Side-chain changes in a minibinder against a CobQ/CobB/MinD/ParA domain protein

The surface this binder covers is a patch of helices and adjoining loops on a bacterial CobQ/CobB/MinD/ParA nucleotide binding domain-containing protein, with aliphatic and aromatic side chains bordered by polar and charged ones. The binder is an 89-residue helical minibinder that lays its first helix across the patch, with further contacts from helices 3 and 4. All structures and binding effects described here are computed predictions, and none has been measured.

Target sequence: MKNKKIVFANQKGGVGKSTLCILFANYLAAKGKDVCIIDTDLQKTILMQRRKDKLIYEGEEEPYNVQDFDVTDVETMQTLVDSASQVEGYVLFDSPGNISEDGLAPLFVGADYIVCPYEYEDKALDSTGVFVQVLNVLREHNPQMNAQLFFVPNRIDPRIGTAEEQEMWRRTDEVFGNFGRVTPVVNSRATLKRTNTFELLGTQRDAVKKAFDYMLRRMK

Starting binder sequence: MSERERQSIAAYRFLMLVAELILAEEEGASEEEKRELREKLGEAARNLGPVAEEALRIAREMEEEVRRGNAERARELAERLAELIRSAR

Every mutation is in the binder. Each mutant is built on, and compared with, the best design so far, which I call the parent.

The first mutant, E27->Q, outperforms the starting design in silico. The glutamate, on binder helix 1, forms a salt bridge with target K12. Glutamine gives up the charge but still rests against K12, and it adds a hydrogen bond to the backbone of target K123. An amide can donate a hydrogen bond where a carboxylate cannot, which may suit this loop better. This mutant becomes the parent.

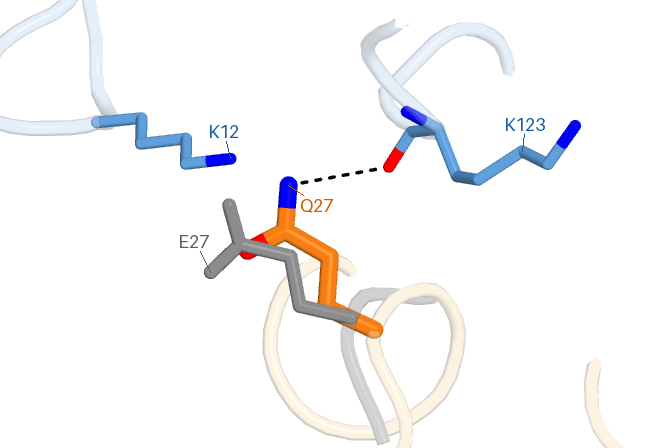
E27->Q beside target K12 and K123, with the old side chain in gray, the new one in orange and target residues in blue. In every panel, a dashed line is a polar contact in that particular model; only those that persist from model to model count as bonds in the text.

For A19->I, the predicted effect is strongly negative. The alanine sits partway along helix 1, against target V130. Isoleucine also reaches target N98 and F131, and binder R13 gains a salt bridge to target D102. However, binder V18 and I22 lose their contacts with target V130 and D126 respectively, and binder R4 loses its hydrogen bond to the backbone of target H141. The extra bulk probably nudges the helix out of its seat.

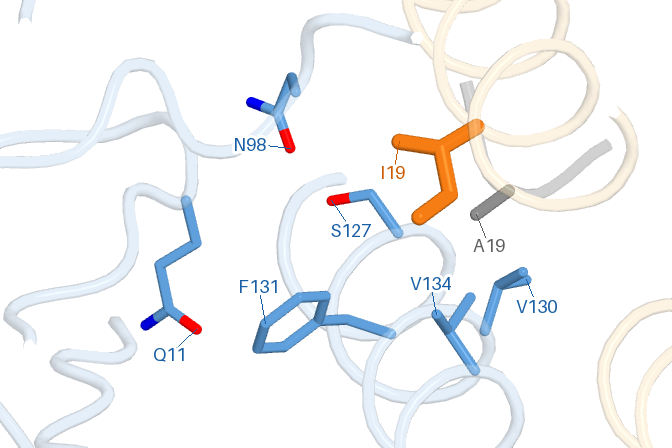
A19->I among target residues including N98, V130 and F131.

A71->G, in helix 4, underperforms the parent in silico. The alanine only grazes target D126, and glycine makes no consistent contact. Elsewhere, binder L23 and E26 come away from target A124, and the binder's R4 hydrogen bond is lost. Glycine favors helices less than alanine does, so the cost may come from a looser scaffold.

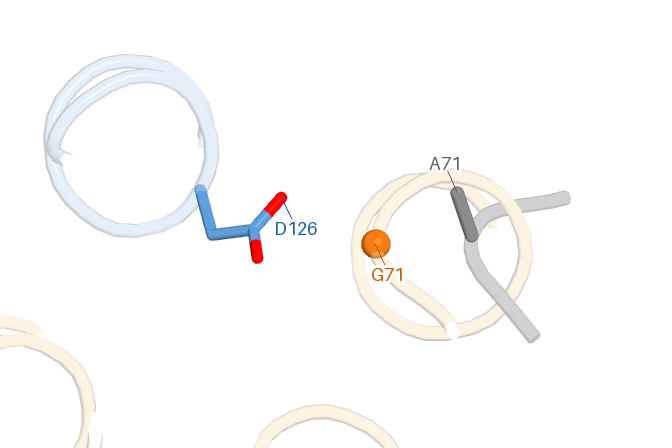
A71->G near target D126.

With R13->L, the predicted effect is negative and large. This helix 1 arginine hydrogen bonds to the backbone of target S100 and lies against target D102. The mutant cannot be placed reliably on the target, so there are no new contacts to inspect. Leucine cannot make that side-chain hydrogen bond and is presumably a poor neighbor for an aspartate.

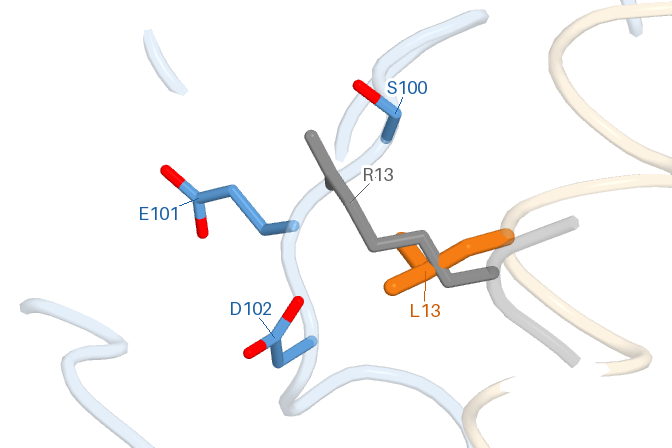
R13->L with target S100, E101 and D102.

The double mutant Y12->R/Q27->N underperforms badly in silico. In the parent, Y12 on helix 1 fills a hydrophobic pocket lined by target L104, A105, F108, V134 and L138, while touching target D102 and hydrogen bonding to the backbone of target I99. Arginine would bring a charge into that pocket, and the shorter asparagine might not reach the backbone of target K123. No dependable complex emerges, and this pair alone cannot apportion the blame.

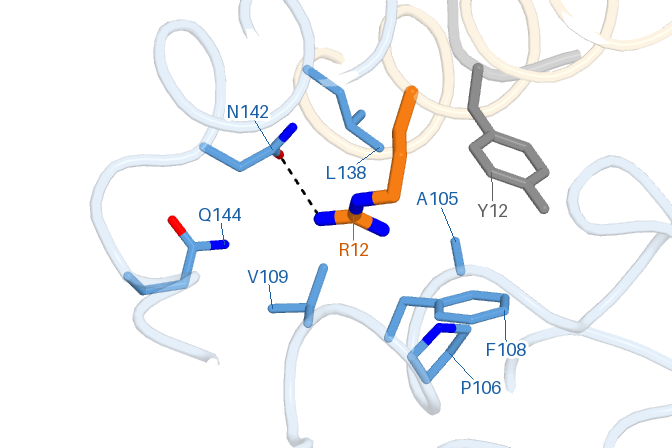
Y12->R with nearby target residues including A105, F108, L138 and N142.

E20->F/E26->L, both on helix 1, has a strongly negative predicted effect. Binder E20 hydrogen bonds to target S100. Binder E26 hydrogen bonds to the backbone of target L125, D126 and S127 and to the S127 side chain. It appears to cap the start of a target helix, where exposed backbone NH groups welcome a carboxylate, even with the like charge of target D126 nearby. Neither replacement side chain can make such bonds, and the mutant's position on the target is uncertain.

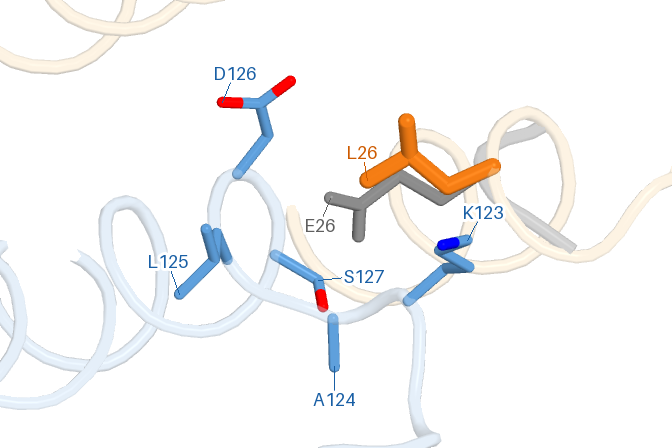
E26->L, with the mutant laid onto the parent's pose, beside target K123 through S127.

In silico, E26->W/R86->P underperforms by a wide margin. Tryptophan removes the capping carboxylate and adds a bulky ring. Proline replaces an arginine that lies against target V137 and E140, and it may also distort the end of binder helix 4. Either mutation could explain why no convincing binding mode is found.

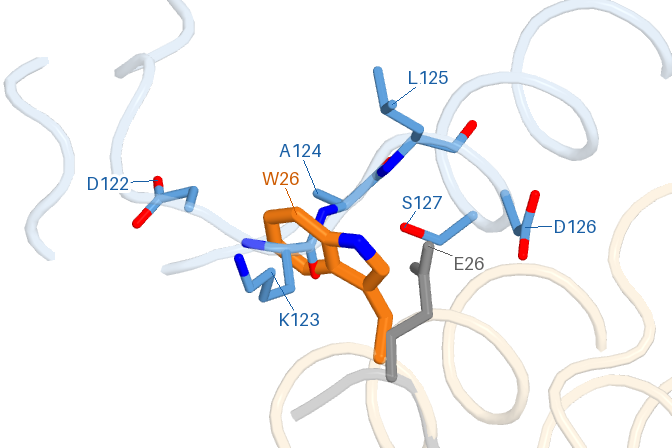
E26->W, with the mutant laid onto the parent's pose, alongside target D122 through S127.

A82->V gives a large negative predicted effect. Both side chains at this helix 4 position touch target Q133. New salt bridges appear, from binder R13 to target D102 and from binder R86 and R89 to target E140. Meanwhile, binder E26 loses its hydrogen bonds to the backbone of target L125 and S127, and binder V18 leaves target V130. My reading is that the branched side chain shifts the binder, and that added salt bridges do not pay for a disturbed cap.

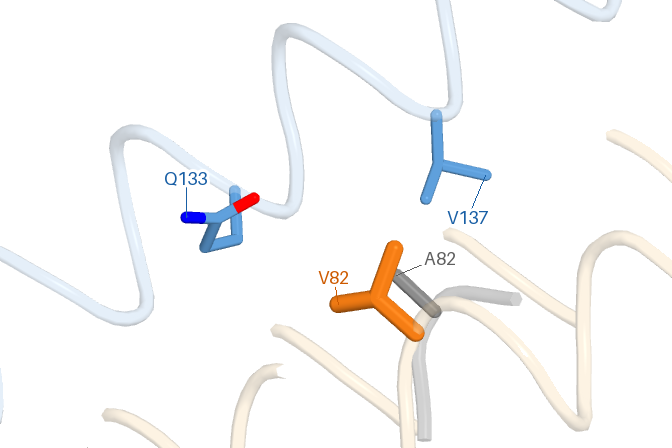
A82->V next to target Q133 and V137.

On its own, E26->L heavily underperforms the parent in silico. Leucine has nothing to offer the backbone of target L125, D126 and S127, and the model settles on no reliable complex. This mutation is therefore enough to account for the E20->F/E26->L result, which leaves the effect of E20->F unknown.

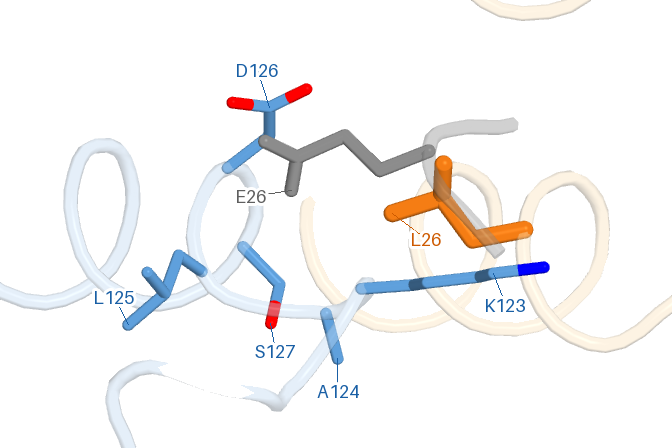
E26->L with target K123, A124, L125, D126 and S127.

The predicted effect of V18->M is strongly negative. Valine on helix 1 rests against target V130, whereas methionine, despite its length, keeps no stable contact with the target. A compact side chain may simply fit better here, though this small change in contacts does not fully explain so large a drop.

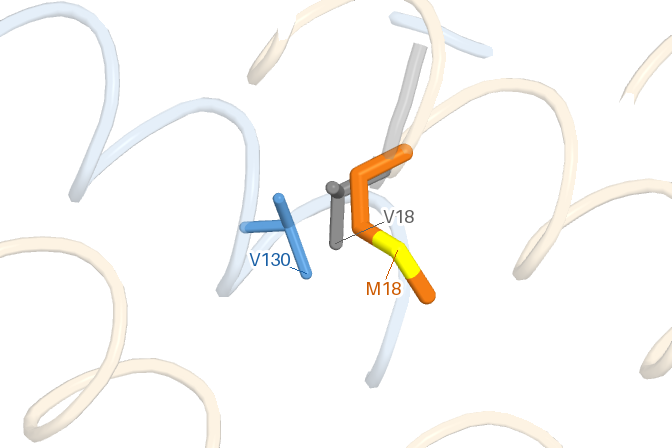
V18->M beside target V130.

Y12->H/Q27->E comes out about level with the parent in silico. Histidine keeps contact with target L104, A105 and F108, loses D102, V134 and L138, and hydrogen bonds to the backbone of target E101 in place of I99. Glutamate restores the salt bridge to target K12. Binder R13 also pairs with target D102, while the binder's R4 hydrogen bond goes. Since Q27->E undoes an earlier gain, histidine seems at least tolerated in the pocket, although it is not tested alone. Neither mutation is carried forward.

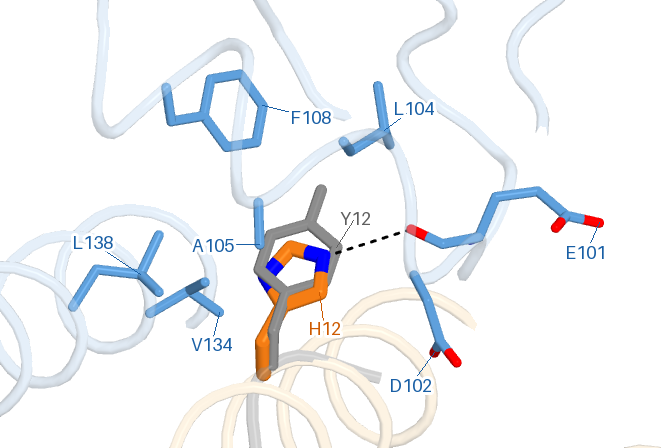
Y12->H among target residues including E101, L104, A105 and F108.

A19->S/A82->I falls far short of the parent in silico. Serine keeps the contact with target V130 and adds hydrogen bonds to target Q11 and the backbone of target S127. Isoleucine touches target V137 as well as Q133, and binder R86 gains a salt bridge to target E140. Yet binder V18 comes off target V130, and binder V66 off target D126. The two mutations cannot be separated here, but both enlarge an alanine where extra bulk has already fared poorly, so crowding is a plausible cause.

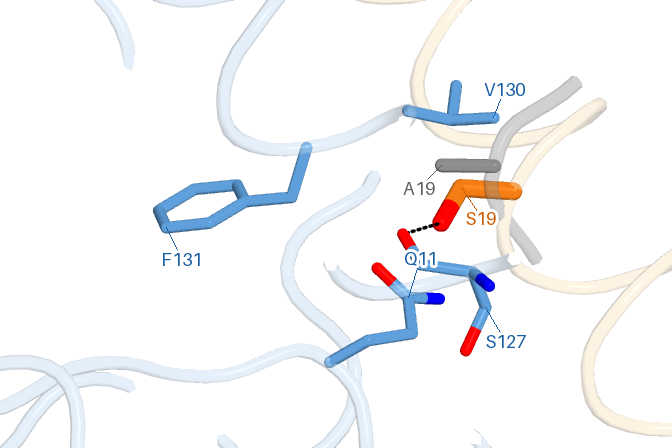
A19->S with target Q11, S127, V130 and F131.

For E26->Y/A82->Y, the predicted effect is again large and negative. One tyrosine replaces the carboxylate that bonds to the backbone of target L125 through S127, and the other puts a ring where a methyl group meets target Q133. The modelled complex is too uncertain to show new contacts. Given the earlier results at both positions, either mutation could be responsible.

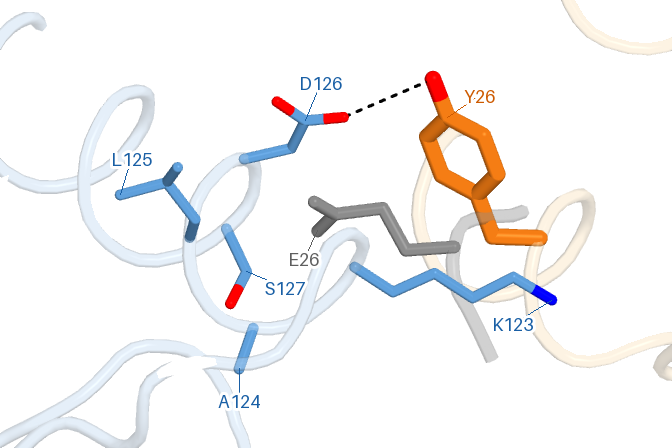
E26->Y beside target K123 through S127.

As a single mutation, Y12->R has a large negative predicted effect. The ring that sits among target L104, F108, V134 and L138 in the parent is gone, and no trustworthy placement of the binder remains. The earlier Y12->R/Q27->N result thus needs no contribution from asparagine. Taken with the histidine mutant, this suggests that the pocket accepts a somewhat polar ring but not a long, charged side chain.

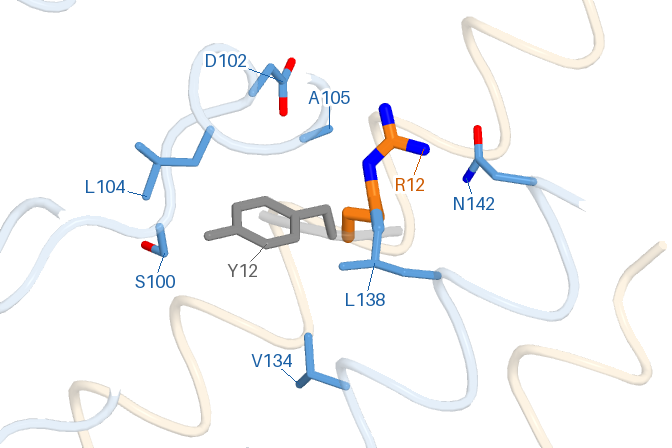
Y12->R with target residues including D102, L104, A105, V134 and L138.

Y12->F/E79->K outperforms the parent in silico. Phenylalanine keeps the packing against target L104, A105, F108, V134 and L138, while giving up the hydrogen bond to target I99 and the contact with D102. Binder position 79, on helix 4, only brushes target Q133 with either side chain. Binder R13 gains the salt bridge to target D102, and binder R4, S8 and R86 lose contacts with target H141, N142 and V137 respectively. A fully nonpolar ring plausibly suits the pocket, but the charge reversal could contribute too, and neither is isolated. Both mutations pass into the new parent.

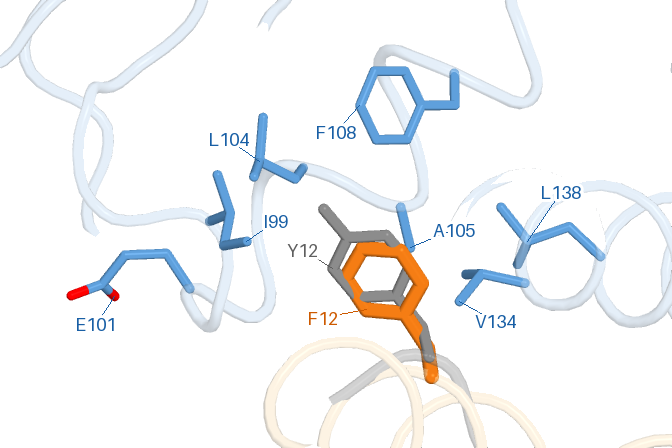
Y12->F among target residues including L104, A105, F108, V134 and L138.

With R89->D, the predicted effect is positive. This is the binder's C-terminal residue, just past helix 4, and arginine and aspartate both lie against target H141 and hydrogen bond to it. The charge reverses while the contacts stay the same, so they do not explain the gain. The mutant takes over as the parent.

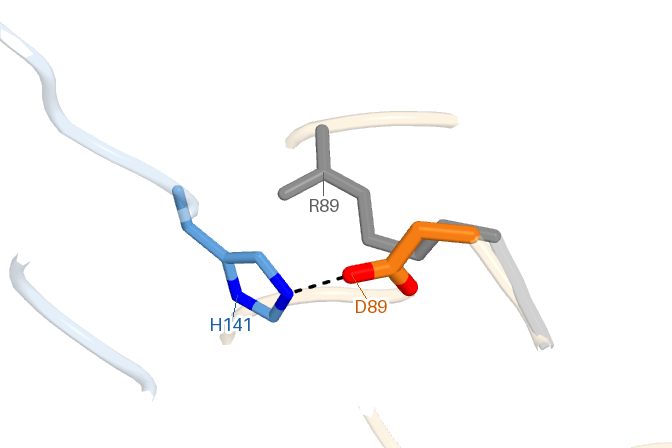
R89->D next to target H141.

Made in this parent, E26->L underperforms severely in silico. The glutamate still hydrogen bonds to the backbone of target L125, D126 and S127, and with leucine in its place the binder has no well-defined position on the target. The gains elsewhere apparently cannot make up for losing the cap.

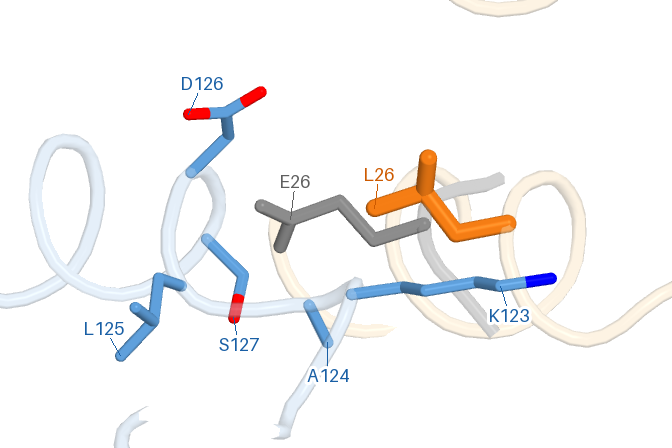
E26->L alongside target K123 through S127.

The best design overall is the R89->D mutant, which carries E27->Q, Y12->F, E79->K and R89->D. It far outperforms the starting binder in silico, and its interface is predicted with confidence.

Final binder sequence: MSERERQSIAAFRFLMLVAELILAEEQGASEEEKRELREKLGEAARNLGPVAEEALRIAREMEEEVRRGNAERARELAKRLAELIRSAD

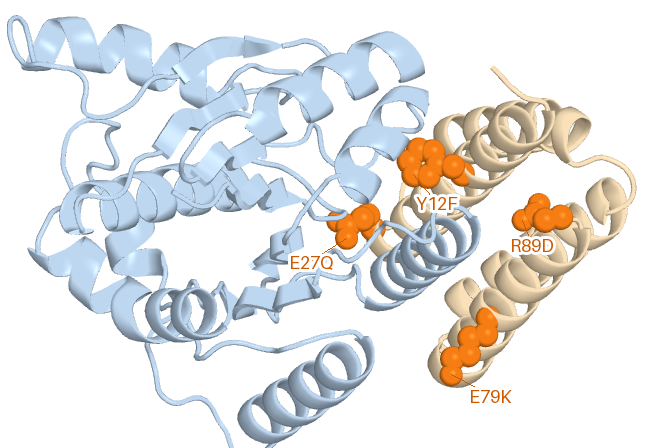
The whole final complex, with the target in pale blue, the binder in pale orange and the side chains that differ from the start as orange spheres.

The predictions favor a binder anchored through positions 12, 13 and 26 of helix 1. Position 12 calls for an aromatic ring in the pocket formed by target L104, A105, F108, V134 and L138, with phenylalanine in the best design and tyrosine or histidine also accommodated. Position 13 favors arginine over leucine beside target S100 and D102. Position 26 favors a glutamate that accepts hydrogen bonds from the backbone of target L125 through S127. Between these anchors, binder L15, M16, I22 and L23 supply nonpolar packing, though no mutant tests them.

The fit appears tight around target V130 and Q133, where the predictions favor valine at binder position 18 and alanine at 19 and 82. At the edges they prefer glutamine at binder position 27 and aspartate at 89, while the value of lysine at 79 is unresolved. They argue against arginine in the aromatic pocket, leucine or aromatic rings at 26, glycine at 71, and extra bulk at 18, 19 or 82, even when that bulk brings new contacts or salt bridges.